# Nanobody design review: CRISPR system Cms protein Csm2

The target is the CRISPR system Cms protein Csm2 from Pseudomonadota.

Target sequence: MSYSNTNTSSSPVEWTVTLKLDPPLAGDLFSTQAERAARKCRSSKTENKSTQIRRFYDELVLWHEQVKTAPDPKAKFREIEPYLQMLRAKAAYARARKLIDENFRVLVNALLDGIKDPASLENGKLFFEAFLGFRKFLEMNEK

Starting nanobody (VHH), numbered sequentially along the chain: EVQLVESGGGVVQPGGSLRLSCVASRINFRLRFMAWYRQTPGNQRDWLATIAPSGRTGYADSVKGRFTVSRDNAKNTVYLQMNSLRPEDTALYYCRDLVGDYWGQGTLVTVSS

Folding the sequences together gives this model.
């Protein structure tokens, strides 16, 4: 009797990314790093459509606004952090539905790994804004 | 409230030039990707040019070489220099904050003899 190890391994994830969102920030965080991420996360016919990508950004903006306007932003961040982290599960679900690609799922997780307090939440929002801007810029200028 | 206000439109003869301006308020302008579009009646808005926060630019083929987009971050302003204007450039011109998805109300450019 042989043990069959039919490993249905998917292609290995070739892209890894770490985002440092706490000060001091890298000078290229909102430029070269965001553009590199945008190049990895381009739209296809079925995956990474702008409406799908935008849903993640809009939720991040929602949480940022609640924390920013709270009387005690640090306390508010601790309150909402578990719900912010649910974006990992939403990305996994969207990936399973092939609405986003693996590169964007990896980016969402890297973003959430970098968000630990109100300041890094704001910088995560700014990174995502730059990422969206480069995505649109590339779509308009590099077909 | 975010506002984008275009100006500088007008009537010009073919071969002429115009410079459009778009002043932005209540956004972090220096971090924004800004774009120009135009629209003729009954048609969708057509993309013309984009300018990144760094100043990198991109253009639609229809205007490349004739139009130049630029920005002045100190004045929260994006510009469109339009040269060698043609009758088919007659349109309502809009600026747009690409990420925030905010639009101005437009400025009319008419190119006619």
């Amino acid at each position: 009797m042989s043990y069959s190890n039919t490993n249905t391994s998917s292609s290995p994830v070739e892209w890894t990314v770490t985002l440092k969102l706490d000060p001091p920030l890298a000078g290229d965080l909102f430029s070269t790093q965001a553009e590199r991420a945008a190049r990895k996360c381009r739209s296809s016919k079925t995956e990474n459509k702008s409406t799908q990508i935008r849903r993640f950004y809009d939720e991040l903006v929602l949480w940022h606004e609640q924390v920013k306007t709270a009387p005690d932003p640090k306390a508010k961040f601790r309150e909402i952090e578990p719900y912010l982290q649910m974006l990992r599960a939403k990305a996994a679900y969207a990936r399973a539905r092939k609405l986003i690609d693996e590169n964007f799922r990896v980016l969402v997780n890297a973003l959430l790994d970098g968000i630990k307090d109100p300041a890094s939440l704001e910088n995560g929002k700014l990174f995502f804004e730059a990422f969206l801007g480069f995505r649109k810029f590339l779509e308009m200028n590099e077909k | 409230e975010v506002q984008l206000v275009e100006s500088g439109g007008g009537v010009v003869q073919p071969g002429g030039s115009l410079r459009l301006s778009c002043v932005a308020s209540r956004i972090n302008f220096r971090l924004r990707f800004m774009a120009w579009y135009r629209q003729t009646p009954g048609n969708q808005r057509d993309w013309l040019a984009t300018i990144a926060p760094s100043g990198r630019t991109g253009y639609a083929d229809s205007v490349k070489g004739r139009f130049t987009v630029s920005r002045d971050n100190a004045k929260n302003t994006v510009y469109l220099q339009m040269n060698s204007l043609r009758p088919e450039d007659t349109a309502l011109y809009y600026c747009r904050d690409l990420v925030g998805d905010y639009w101005g109300q437009g400025t009319l450019v008419t190119v006619s003899s």

All structures here are computer models, and every effect on binding is predicted from them rather than measured.

## 1. R56D

Arg56, in the binder's CDR2, forms a salt bridge with target Glu35 and rests against Phe137, though it also lies near the like-charged Arg39. For the R56D mutant, the predicted strength of binding shrinks.

Asp56 still meets Phe137, but the salt bridge is gone and binder Trp47 loses touch with target Asn141. Pairing with Glu35 is probably worth more than escaping Arg39. The starting design remains the running best.

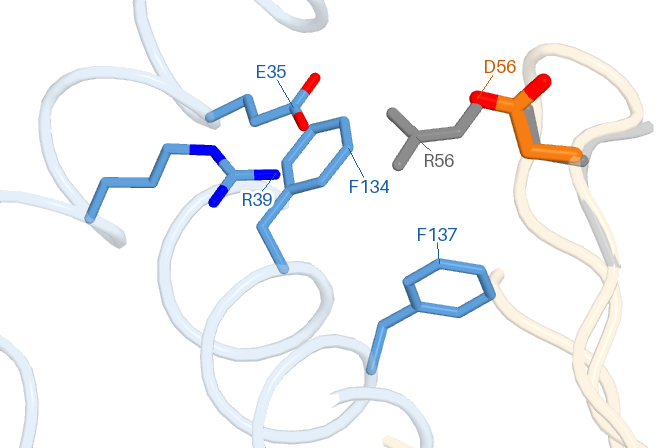
R56D with target Glu35, Arg39, Phe134 and Phe137, showing the old side chain in gray, the new one in orange and the target's residues in blue. Only one of the repeated predictions is pictured each time, with dashes for its possible hydrogen bonds; the discussion ignores those that don't recur across predictions.

## 2. G58Y/Y59D

In CDR2, Gly58 only grazes target Phe137 and Asn141, while Tyr59 makes a backbone hydrogen bond to Asn141. G58Y/Y59D renders the binder far less potent at binding the target in the prediction.

The mutant has no reliably modelled position on the target. A rigid ring at 58 may crowd the surface, or an acid at 59 may unsettle the neighboring backbone, but the two effects cannot be separated. Neither replacement is kept.

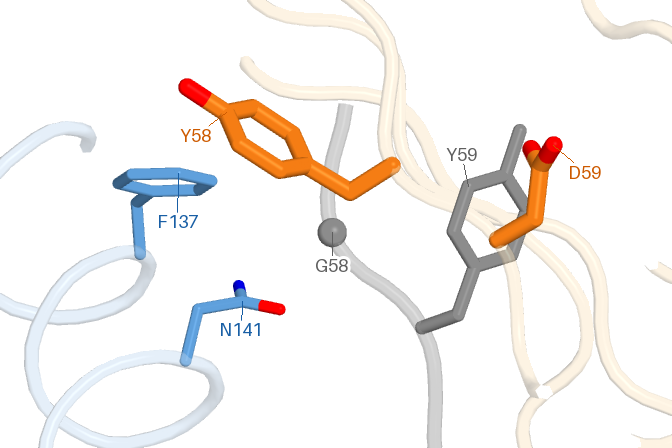
G58Y/Y59D with target Phe137 and Asn141.

## 3. A52V

Ala52 in CDR2 sets its methyl group against target Phe137. Under A52V, predicted binding to the target is better.

Val52 meets the same ring with more nonpolar surface, which plausibly makes a snugger fit. Its neighbors adjust too: binder Phe33 trades contact with target Phe137 for Ala130, and binder Arg56 is no longer close to target Arg39. The A52V mutant becomes the running best.

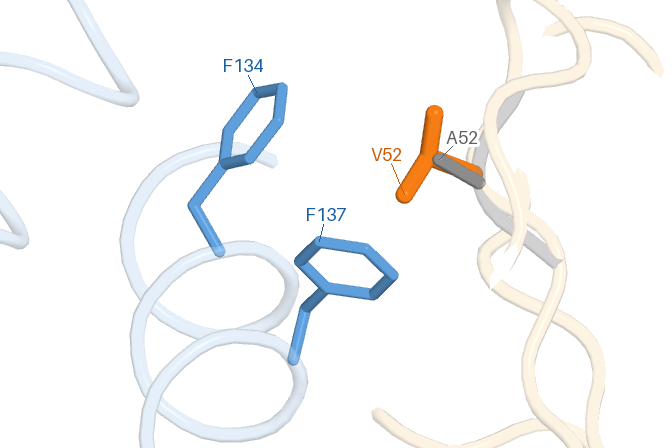
A52V with target Phe134 and Phe137.

## 4. L31K/F33G

Both positions are in CDR1, where Leu31 touches target Leu126 and Phe33 covers the helical residues Ala130, Gly133 and Phe134. For the L31K/F33G mutant, the computed strength of binding shrinks sharply.

No dependable binding arrangement emerges. Lysine brings a charge to a nonpolar contact and glycine removes the ring altogether, so either could be responsible. The running best is unchanged.

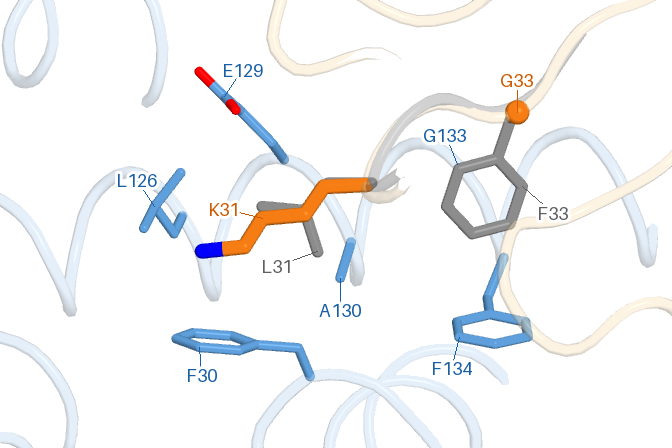
L31K/F33G laid onto the earlier design's pose, with target Phe30, Leu126, Glu129, Ala130, Gly133 and Phe134.

## 5. G58L

Binder Gly58 has no side chain and makes only glancing contact with target Phe137 and Asn141. G58L is predicted to render the binder much less potent at binding the target.

Leu58 does press against Phe137, Met140 and Asn141, but Asn141 loses both its contact with binder Trp47 and its hydrogen bond to the Tyr59 backbone. A branched, purely nonpolar side chain may wedge awkwardly where the target's helix gives way to a loop, with nothing to offer the polar backbone there. The replacement is dropped.

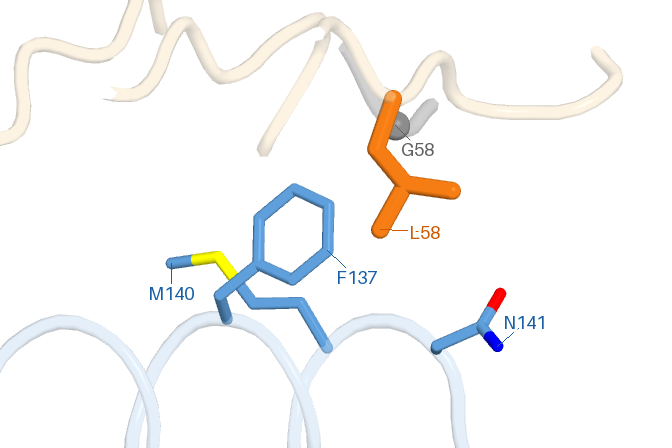
G58L with target Phe137, Met140 and Asn141.

## 6. F33Y/G58N

The binder's Phe33 lies across target Ala130, Gly133 and Phe134, and its Gly58 skims Phe137 and Asn141. Under F33Y/G58N, modelled binding to the target is far worse.

The complex is too uncertain for contacts to be read. Tyrosine may push a hydroxyl into a close nonpolar fit, and asparagine may be poorly shaped for the space at 58. The loss cannot be assigned to either, and both are set aside.

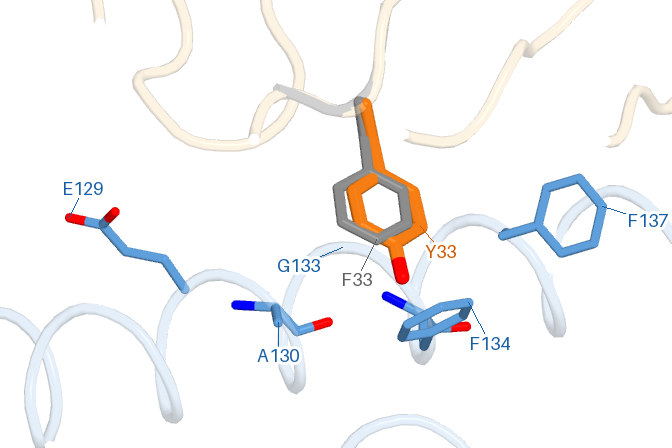
F33Y laid onto the earlier design's pose, with target Glu129, Ala130, Gly133, Phe134 and Phe137.

## 7. V99H

Val99 in CDR3 nestles among target Tyr57, Glu129 and Leu132, and its backbone hydrogen-bonds to Arg54. For the V99H mutant, the expected strength of binding falls steeply.

The model finds no convincing placement for the binder. Histidine is larger and more polar than valine, and probably does not fit a site suited to a compact aliphatic group. Val99 stays.

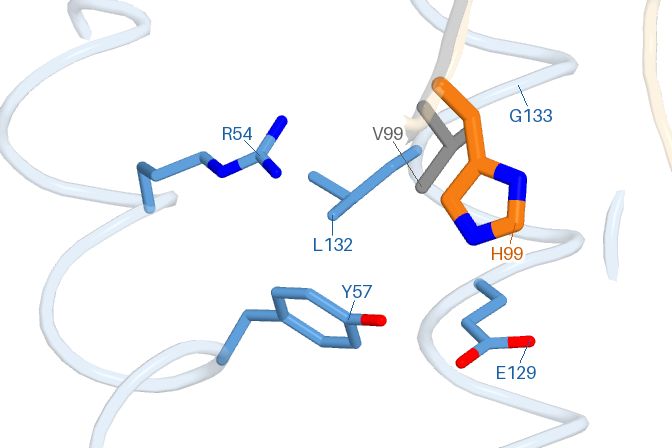
V99H with target Arg54, Tyr57, Glu129, Leu132 and Gly133.

## 8. F33I

This mutant changes only the binder's Phe33, the ring over target Ala130, Gly133 and Phe134. F33I renders the binder far less potent in its predicted binding to the target.

Its position on the target becomes uncertain, although isoleucine is also hydrophobic. Alanine and glycine leave a shallow patch on a helix, which a flat ring can likely cover better than a β-branched chain. Phe33 is retained.

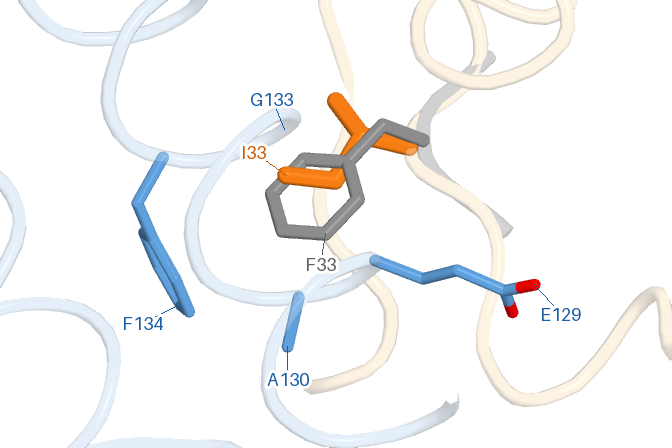
F33I with target Glu129, Ala130, Gly133 and Phe134.

## 9. R32Y

Arg32 in CDR1 forms a salt bridge with target Glu129. Under R32Y, computed binding to the target is much worse.

Tyr32 makes no lasting contact with the target, and binder Val99 loses its contact with target Tyr57. The likely cause is that Glu129, in the midst of the CDR1 and CDR3 contacts, is left without its positive partner. The replacement is not carried forward.

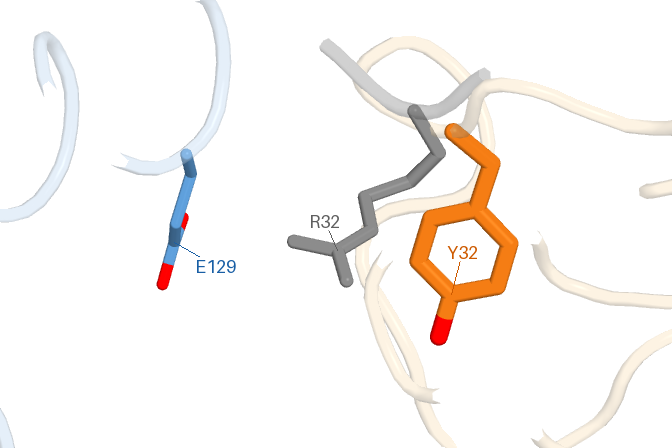
R32Y with target Glu129.

## 10. F33L

Leucine takes the place of binder Phe33 against target Ala130, Gly133 and Phe134. For the F33L mutant, the predicted strength of binding shrinks greatly.

Again the complex cannot be modelled with confidence. Leucine branches farther from the backbone than isoleucine yet also fails, which suggests that the site needs the breadth and flatness of the ring. The A52V mutant remains the running best.

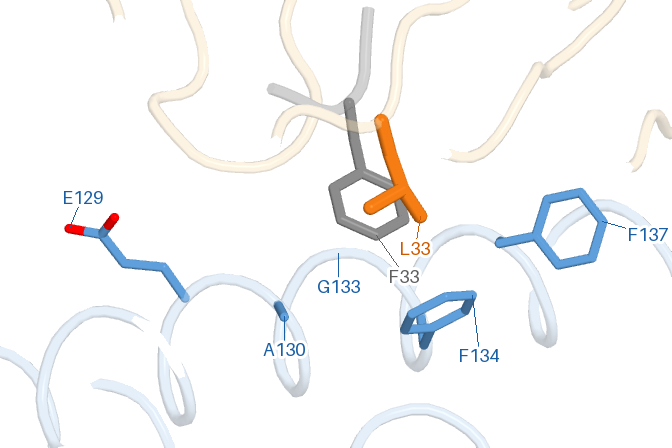
F33L with target Glu129, Ala130, Gly133, Phe134 and Phe137.

## 11. Y59L

Binder Tyr59 engages target Asn141 through a backbone hydrogen bond. Y59L renders the binder neither appreciably more nor less potent at binding the target, according to the prediction.

Leu59 only brushes Asn141 and no longer shows that bond. Neither the aromatic side chain nor this particular bond seems essential, so the bond's loss alone probably does not explain the G58L result. The running best keeps Tyr59.

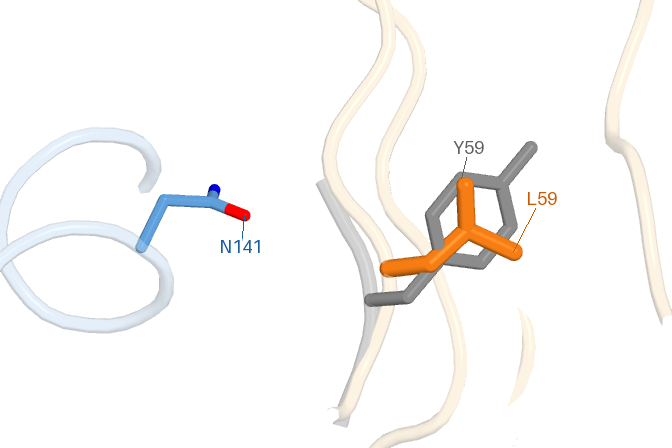
Y59L with target Asn141.

## 12. G58K

Binder Gly58, in slight contact with target Phe137 and Asn141, is replaced by lysine. Under G58K, predicted binding to the target is better.

Lys58 lies along Phe137 and Met140 and hydrogen-bonds to the backbone of Phe137, Leu138 and Met140. Binder Thr50 now reaches Met140, and framework Asp61 gains a hydrogen bond to Asn141. Against this, binder Val99 loses target Tyr57, and binder Arg56 is near target Arg39 again.

The end of a helix exposes backbone carbonyls that favor a positive hydrogen-bond donor. Lysine appears to cap them with its amine while its slender chain supplies nonpolar contact, a combination leucine cannot offer. G58K joins A52V in the running best.

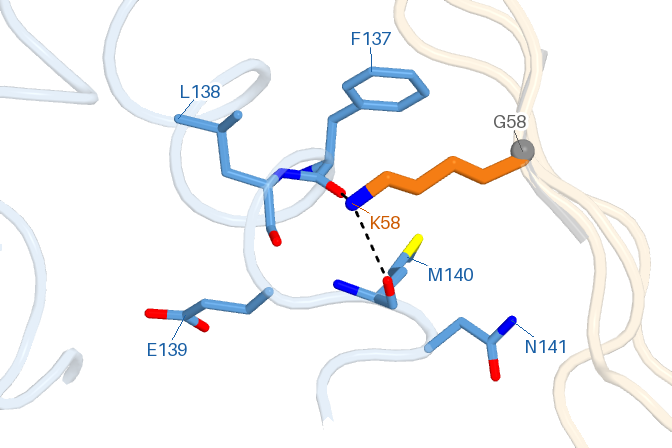
G58K with target Phe137, Leu138, Glu139, Met140 and Asn141.

## 13. G100L/D101E

Neither Gly100 nor Asp101, both in CDR3, has a consistent contact with the target. For the G100L/D101E mutant, the modelled strength of binding grows.

Glu101 rests against target Arg54 and forms salt bridges with it and Lys136, helped presumably by being a methylene longer than aspartate. Leu100 lightly touches target Arg54, Tyr57 and Glu129. Either replacement could contribute to the gain, and both enter the running best.

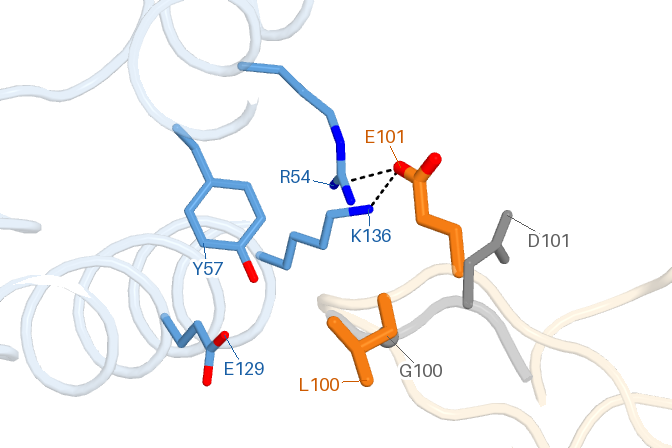
G100L/D101E with target Arg54, Tyr57, Glu129 and Lys136.

## 14. R32H/V99E

Binder Arg32 pairs with target Glu129, while binder Val99 touches Glu129 and Leu132 and bonds through its backbone to Arg54. R32H/V99E is expected to render the binder far less potent at binding the target.

No trustworthy complex is obtained. Histidine is shorter than arginine and mostly neutral, and glutamate brings a negative charge beside Glu129 and the nonpolar Leu132. Both positions have proved sensitive individually, so both replacements may do harm. Neither is adopted.

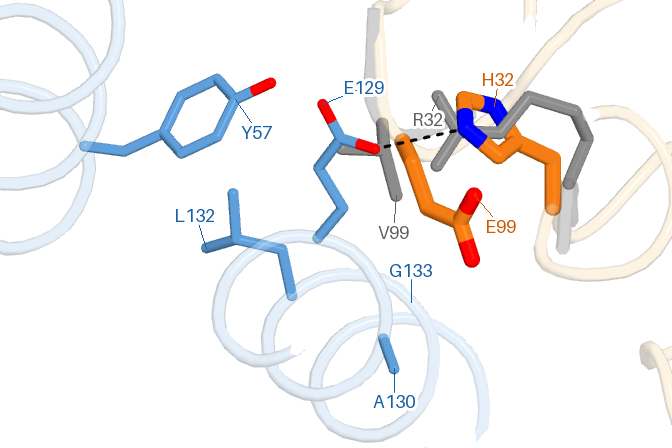
R32H/V99E with target Tyr57, Glu129, Ala130, Leu132 and Gly133.

## 15. V99A

Alanine trims binder Val99, which sits against target Glu129 and Leu132 and holds the backbone hydrogen bond to Arg54. Under V99A, computed binding to the target is worse.

Ala99 keeps that bond and the Leu132 contact but no longer reaches Glu129. Binder Leu100 settles onto target Tyr57 and Glu129, while binder Glu101 lies less closely against Arg54. Alanine seems to underfill the site, a milder problem than the one histidine poses. Val99 stays.

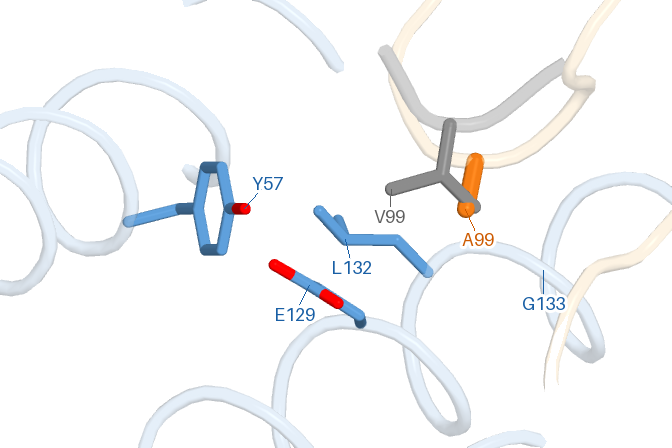
V99A with target Tyr57, Glu129, Leu132 and Gly133.

## 16. E101T

Binder Glu101 leans on target Arg54 and forms salt bridges with Arg54 and Lys136. For the E101T mutant, the predicted strength of binding persists at about the same level.

Thr101 has only a faint contact with Arg54, and the salt bridges are gone. They may be exposed enough that water competes away most of their benefit, which cautions against crediting them with the G100L/D101E gain. The running best retains Glu101.

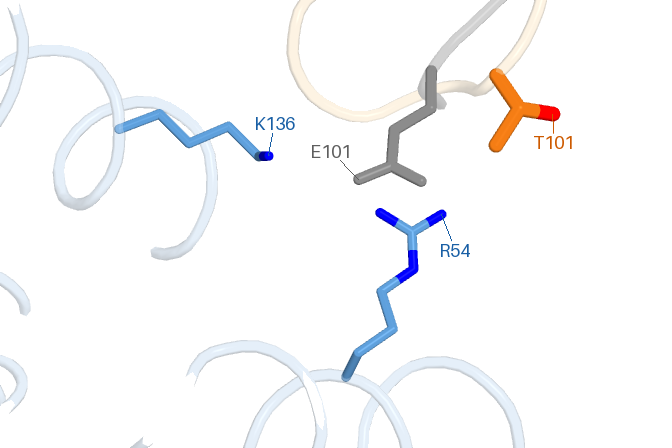
E101T with target Arg54 and Lys136.

## 17. R56G/E101P

Binder Arg56 pairs with target Glu35 and touches Phe137, close to Arg39, while binder Glu101 pairs with target Arg54 and Lys136. R56G/E101P renders the binder less potent at binding the target in the model.

Gly56 just grazes Phe137, Pro101 just grazes Arg54, and the salt bridges at both positions disappear. Since R56D is harmful and E101T is tolerated, losing the arginine is the likelier cause, though proline could also strain CDR3. Neither replacement is kept.

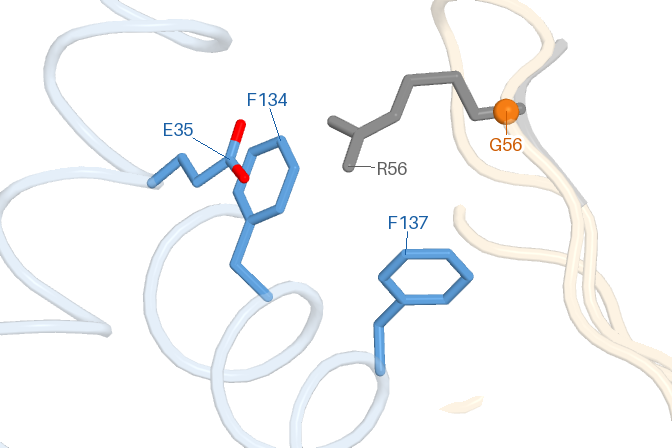
R56G with target Glu35, Phe134 and Phe137.

## 18. Y59F

Phenylalanine removes the hydroxyl from binder Tyr59, whose backbone hydrogen-bonds to target Asn141. Under Y59F, predicted binding to the target is essentially unaffected.

Phe59 keeps the backbone bond. Together with Y59L, this suggests that the side chain contributes little to the interface. The running best is unchanged.

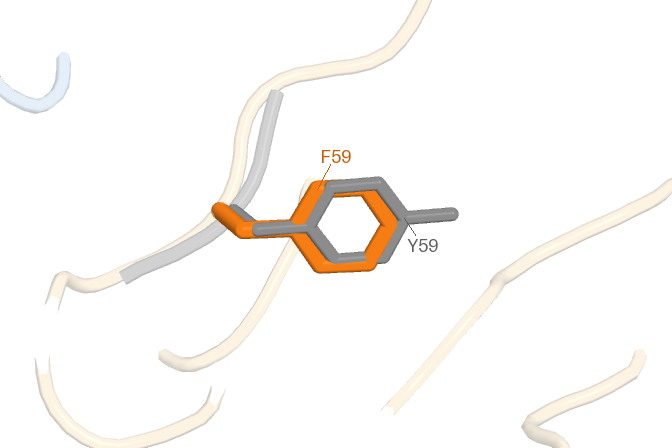
Y59F, with no target residue close enough to be drawn.

## The final design

The best design overall carries A52V/G58K/G100L/D101E. It is predicted to bind far better than the starting nanobody, and its interface is modelled with confidence.

Final sequence: EVQLVESGGGVVQPGGSLRLSCVASRINFRLRFMAWYRQTPGNQRDWLATIVPSGRTKYADSVKGRFTVSRDNAKNTVYLQMNSLRPEDTALYYCRDLVLEYWGQGTLVTVSS

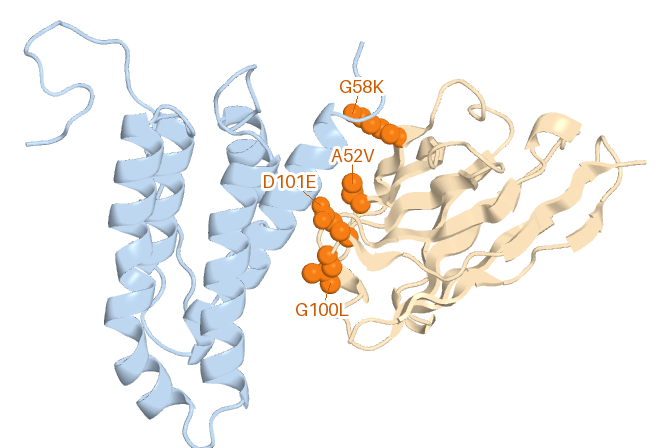
The whole final complex, with the target in pale blue, the binder in pale orange and the side chains that differ from the start as orange spheres.

## What the target wants from a binder

The predictions favor close coverage of the target helix from Leu126 to Leu138 and the loop that follows. On the binder, this means phenylalanine at 33 over Ala130, Gly133 and Phe134, a compact valine at 99 beside Leu132, and valine rather than alanine at 52 against Phe137. Binder Leu31, Trp47, Thr50 and Leu98 add further contact, though none is tested alone.

Positive side chains are favored at binder position 32 for target Glu129, at 56 for Glu35, and at 58, where lysine reaches the backbone at the helix end. Leu100 and Glu101 help as a pair, but 101 also accepts threonine, and 59 accepts leucine or phenylalanine.

The predictions argue against aliphatic substitutes for the ring at 33, a smaller or a bulkier polar residue at 99, leucine at 58, and giving up either Arg32 or Arg56. Added contact is not enough by itself: side chains fare best here when both their shape and their polarity match the surface they face.